Mutations in a nanobody designed against a DUF488 domain-containing protein

The target is a DUF488 domain-containing protein from Alphaproteobacteria.

Target sequence: MILTSSWFTPLPADHLHIGISRGVPRGMKAGYKRYLKLNPGPWFNSCRTPKEYFDRYYGEILKPLDSARTVEEILQLADGKIPVLVCFESIKPESGWCDRALVSTWLHDELGMEVCEFGHEHLGHGWQHPKLDPALRKPLAP

Starting nanobody, numbered sequentially along the chain: EVQLVESGGGVVQPGGSLRLSCVASRITFRLYAMAWYRQTPGNQRDWLATIIRDDKTSYADSVKGRFTVSRDNAKNTVYLQMNSLRPEDTALYYCRDYAGNYWGQGTLVTVSS

Folding the sequences together gives this model.
Amino acid sequence: MILTSSWFTPLPADHLHIGISRGVPRGMKAGYKRYLKLNPGPWFNSCRTPKEYFDRYYGEILKPLDSARTVEEILQLADGKIPVLVCFESIKPESGWCDRALVSTWLHDELGMEVCEFGHEHLGHGWQHPKLDPALRKPLAP
Amino acid sequence: EVQLVESGGGVVQPGGSLRLSCVASRITFRLYAMAWYRQTPGNQRDWLATIIRDDKTSYADSVKGRFTVSRDNAKNTVYLQMNSLRPEDTALYYCRDYAGNYWGQGTLVTVSS
């Protein structure tokens, strides 16, 4: 099981923050891990639209990775805890889209995994993930 | 729900071969991504191999070139062909369904003289 959240969301003791953003919050306490292969490229601040960002992230970050190996590396980092992939954006709609949602779409399409937002599992996963830009959302294939 | 049953484990000499099977029961149309893992006592499960749609495969470095994952969708079965077996391959072998996060009960492989 892999979930998504923000850096700022408190987690139960059996869950682990795994950062996929280029940075970590200032003053963040120990007890997190980072999975750097999912960091966005240097272009992360220069895309003009959610579609442009999605295309860059998929083409440059996700496409070169092996999905099964990526899942295994994340599980190993979590060391028996439930890994929670985090970036800075909160669940609030005005906080915008986040890389964690793009990872959720990728793992759905590659492996059929249900990678939901922690505490908001009813909102969906993959192409329905709550932090996917609304213009990119589409029905999940059966 | 999915139930996974591994079979084909046993005792084999070093350098030998063994073919494991994983049969999915109750659901015949949802084997999109399946994996093999193994576990030794006191350790976490180690990922070995994954097969996804279009029979694309991925392997852990420790087994690449020796193990081959395959499947037969008509039989709802995933296979792990294990060649050039070594004593360190001795473990309980599990299959996994990624979509539902289902695991089998495991089949024991012992590699010894």

All structures and changes in binding described here are computed predictions rather than measurements.

The first variant of the starting nanobody changes tyrosine 32 to glutamate, alanine 99 to leucine and asparagine 101 to arginine, and shows a large predicted loss. In the starting design, Ala99 in CDR3 rests against target Gly112, while Tyr32 and Asn101 only graze target Pro142 and Met1, respectively. The variant finds no reliable binding position, so the cause cannot be traced to one mutation. The starting design remains the template.

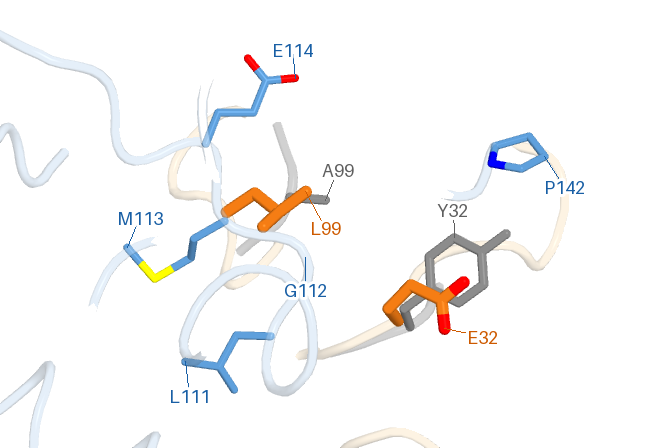
Alanine 99 to leucine and tyrosine 32 to glutamate, overlaid on the template's pose near target Leu111, Gly112 and Pro142, with old side chains gray, new ones orange and target residues blue. Throughout, dashed lines are the polar contacts of just the one model drawn; a bond that most other predictions lack is treated as absent in the text.

Mutating alanine 99 to valine alone also gives a much poorer predicted binder. Val99 only brushes target Leu111 and Gly112, and the nanobody's Tyr98 loses its packing on target Met113, though it gains a hydrogen bond to target Glu72. Glycine lets a partner approach its backbone closely, and the branched valine probably holds CDR3 too far off.

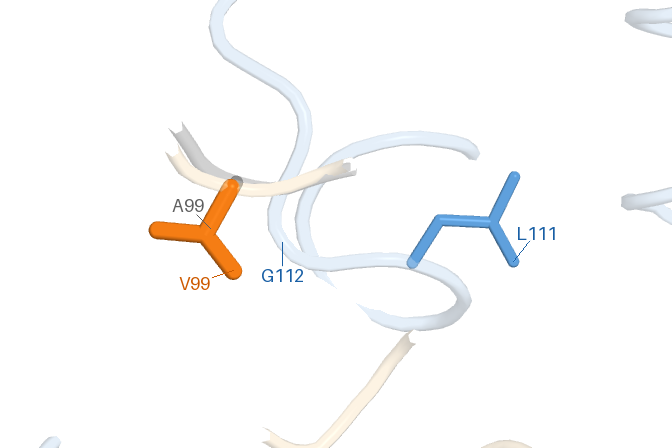
Alanine 99 to valine, beside target Leu111 and Gly112.

Changing tyrosine 59 to phenylalanine in CDR2 leaves predicted binding essentially unchanged, and the template stays. Both residues form a hydrogen bond to target Arg69 through their own backbone, which would explain why the tyrosine hydroxyl is dispensable.

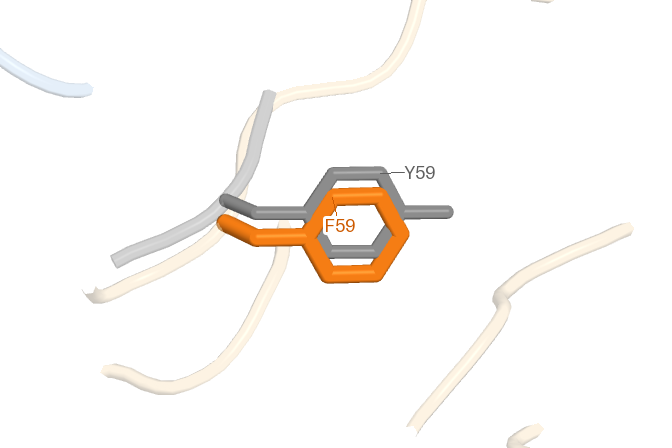
Tyrosine 59 to phenylalanine, with no target residue close enough to be drawn.

Alanine 33 to leucine, in CDR1, causes a large predicted loss. The methyl group of Ala33 lies against target Leu111, whereas the leucine variant has no dependable placement on the target. Although leucine is also hydrophobic, the space here appears too small for it.

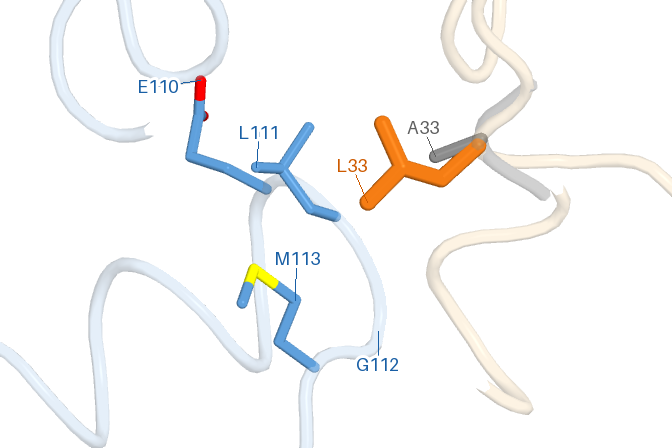
Alanine 33 to leucine, overlaid on the template's pose beside target Glu110 to Met113.

Combining alanine 33 to valine, arginine 53 to tryptophan and asparagine 101 to lysine makes a far poorer predicted binder. No convincing complex forms. In the template, Ala33 contacts target Leu111, Arg53 hydrogen-bonds to the backbone of target Asp109, and Asn101 skims target Met1. Crowding at position 33 would fit the preceding result, but the other mutations may contribute.

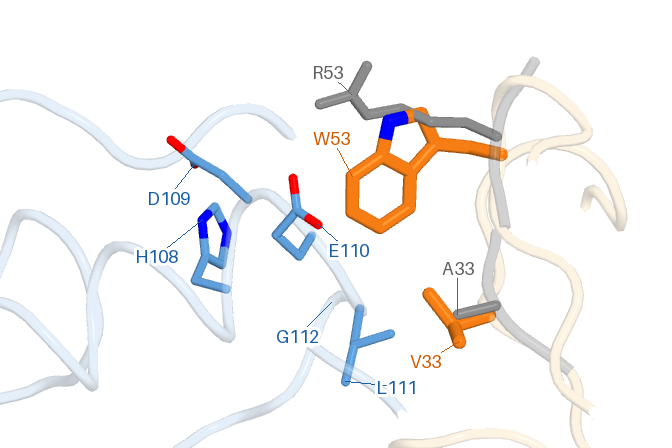
Arginine 53 to tryptophan and alanine 33 to valine, overlaid on the template's pose beside target His108 to Gly112.

With glycine 100 changed to asparagine, predicted binding is about the same. Neither residue keeps a steady contact with the target, so this CDR3 position seems to have room that its neighbor Ala99 lacks. The mutation is not carried forward.

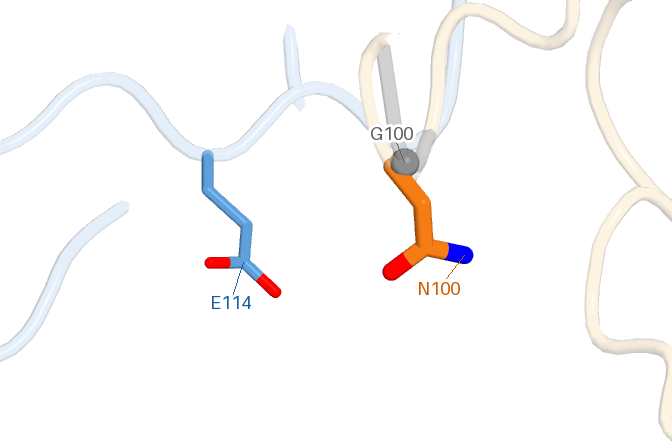
Glycine 100 to asparagine, near target Glu114.

Arginine 53 to asparagine, paired with alanine 99 to serine, produces a large predicted loss. The shorter Asn53 no longer bonds to the backbone of target Asp109, the polar Ser99 makes only slight contact with target Gly112, and the nanobody shifts on the target. Either weakened contact could be responsible.

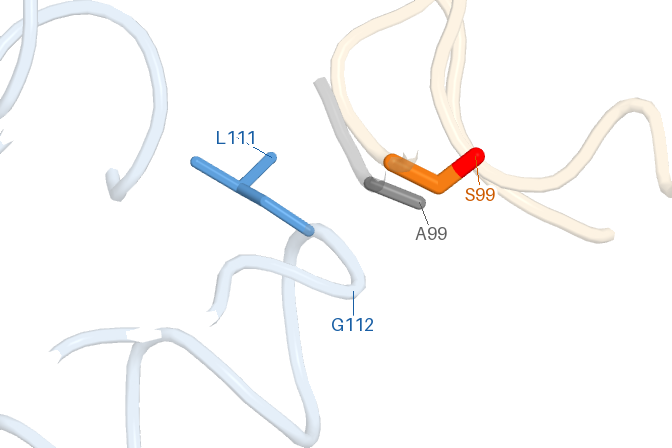
Alanine 99 to serine, beside target Leu111 and Gly112.

Isoleucine 52 to leucine and tyrosine 59 to aspartate, both in CDR2, together yield a predicted gain, and this variant becomes the template. Leu52 keeps isoleucine's light contacts with target Glu110 and Leu111 and adds one with target Ser67. Asp59 preserves the backbone hydrogen bond to target Arg69. Its negative charge may suit that arginine, but no salt bridge appears, and these small contact changes do not clearly explain the gain.

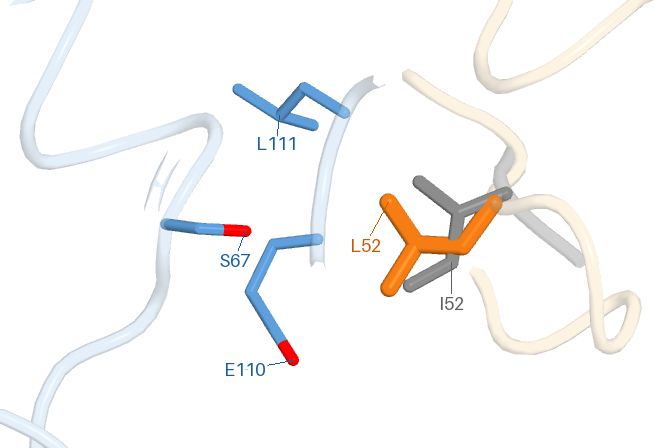
Isoleucine 52 to leucine, near target Ser67, Glu110 and Leu111.

On this template, alanine 33 to isoleucine gives a much poorer predicted binder. The alanine's fit against target Leu111 gives way to a complex that cannot be placed with confidence. Leucine and isoleucine have now each had this effect alone, suggesting that size matters more here than the pattern of branching.

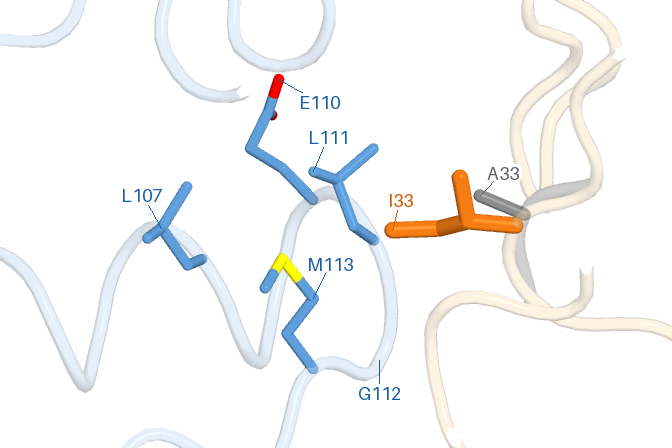
Alanine 33 to isoleucine, overlaid on the template's pose near target Leu107, Leu111 and Met113.

A variant carrying leucine 52 to phenylalanine, aspartate 59 to lysine and asparagine 101 to threonine shows a large predicted loss. The contacts do not account for it: Phe52 and Thr101 sit more firmly against target Leu111 and Met1, respectively, and Lys59 retains the backbone bond to target Arg69. Repulsion between the lysine and that arginine is one possibility, but the mutation is not tested alone.

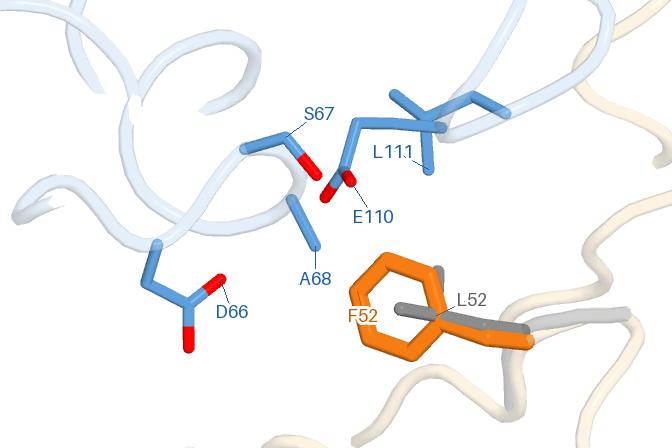
Leucine 52 to phenylalanine, near target Ala68, Glu110 and Leu111.

Joining leucine 52 to phenylalanine with tyrosine 98 to methionine and alanine 99 to glycine results in a poorer predicted binder. Phe52 lies against target Ala68 and Leu111, and the nanobody's Ala33 gains a backbone-to-backbone hydrogen bond with that leucine. However, Met98 keeps only the contact with target Met113, where tyrosine also covered Leu111, and Gly99 trades alanine's close fit on target Gly112 for glancing contacts from Leu111 to Glu114. Looser CDR3 packing may outweigh the additions, although Phe52 could also be at fault.

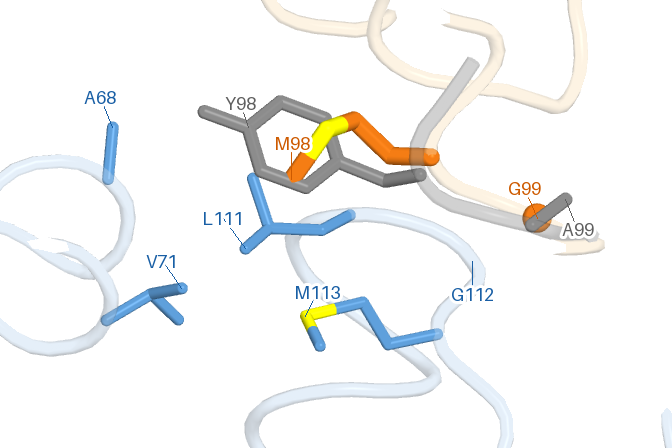
Tyrosine 98 to methionine and alanine 99 to glycine, near target Val71, Leu111, Gly112 and Met113.

A large predicted loss follows the single mutation of tyrosine 98 to glutamate. The template's aromatic ring spans target Leu111 and Met113, while the variant has no well-defined binding position. A charged carboxylate is probably a poor substitute for a broad ring on this nonpolar patch.

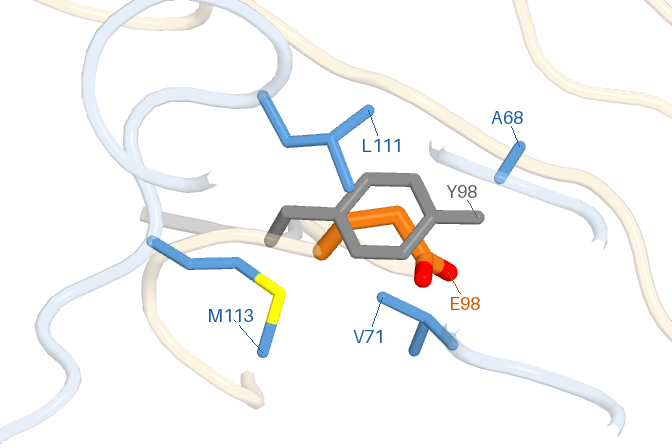
Tyrosine 98 to glutamate, overlaid on the template's pose near target Ala68, Val71, Leu111 and Met113.

Tyrosine 32 to lysine, aspartate 59 back to tyrosine and glycine 100 to asparagine together give a predicted loss. In the current template, Tyr32 in CDR1 lies on target Gly112 and hydrogen-bonds to the backbone of target Ala141 and Pro142. Lys32 keeps only the glycine contact. Tyr59 still makes the backbone bond to target Arg69, and Asn100, neutral earlier, again has no lasting contact. The lost hydrogen bonds or the missing charge at position 59 are the likelier causes.

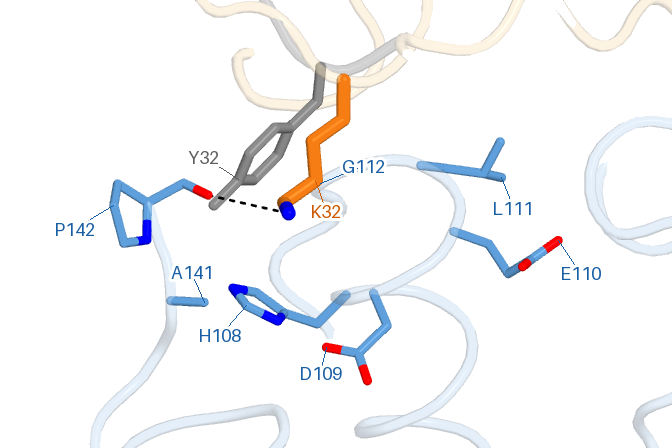
Tyrosine 32 to lysine, near target Gly112, Ala141 and Pro142.

The variant with aspartate 55 to glycine, lysine 56 to arginine and asparagine 101 to aspartate is a better predicted binder and replaces the template. Lys56 in CDR2 had no steady partner, but Arg56 forms a salt bridge with target Glu110, plausibly helped by its longer reach and broad guanidinium group. The nanobody's Leu52 also settles against target Leu111. Position 55 still has no stable contact, and position 101 still only grazes target Met1. The salt bridge is the most evident explanation, though its share of the gain is not isolated.

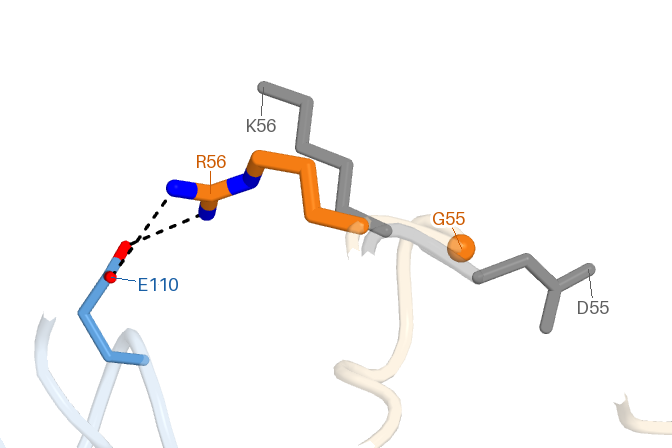
Lysine 56 to arginine and aspartate 55 to glycine, near target Glu110.

Methionine 34 to valine, in CDR1, brings a predicted gain and is kept. Neither side chain makes steady contact with the target, yet the nanobody's Tyr98 gains packing on target Val71 and a hydrogen bond to target Glu72. Position 34 usually faces the nanobody core, so the smaller residue probably acts indirectly by adjusting how the loops sit.

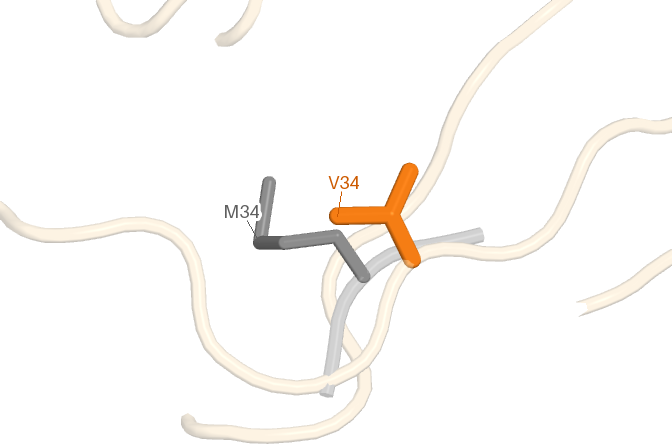
Methionine 34 to valine, with no target residue close enough to be drawn.

This last variant is the best overall, a far better predicted binder than the starting design, with a confidently modelled interface. It carries Val34, Leu52, Gly55, Arg56, Asp59 and Asp101.

Final sequence: EVQLVESGGGVVQPGGSLRLSCVASRITFRLYAVAWYRQTPGNQRDWLATILRDGRTSDADSVKGRFTVSRDNAKNTVYLQMNSLRPEDTALYYCRDYAGDYWGQGTLVTVSS

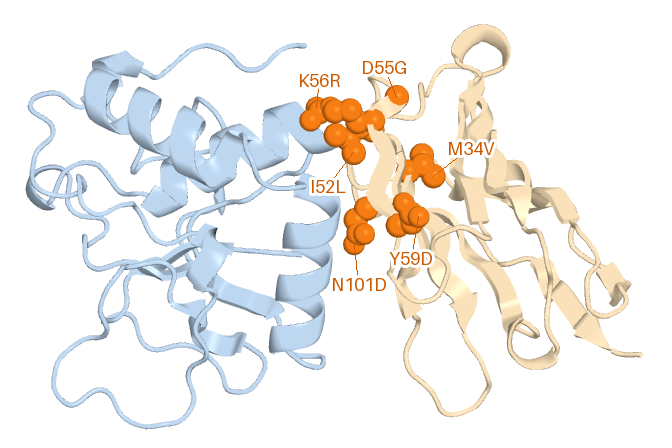
The final complex, with the target pale blue, the nanobody pale orange and side chains that differ from the start as orange spheres.

The predictions favor a close, largely nonpolar fit around target Leu111, Gly112 and Met113. On the nanobody, this means small alanines at positions 33 and 99, an aromatic Tyr98 that spans the hydrophobic patch, and Tyr32 and Leu52 alongside, with Val34 in support.

Around this center, the modelled interface favors complementary polar groups. The nanobody's Arg56 pairs with target Glu110, and its Arg96, Tyr37 and Tyr98 engage target Glu72. Nanobody Ser58 hydrogen-bonds to target Asp66, while Trp47 and Thr50 lie against the helix bearing target Ala68, Arg69 and Glu72. Of these, Tyr37, Trp47, Thr50, Ser58 and Arg96 are never mutated, so their roles rest on the structure alone. Position 59 binds target Arg69 through its backbone, with tentative support for an acidic side chain.

The predictions argue most clearly against larger side chains at nanobody positions 33 and 99 and against glutamate at 98. Replacing Tyr32 or Arg53, or introducing Phe52 or Lys59, also accompanies predicted losses, but only in combination with other mutations.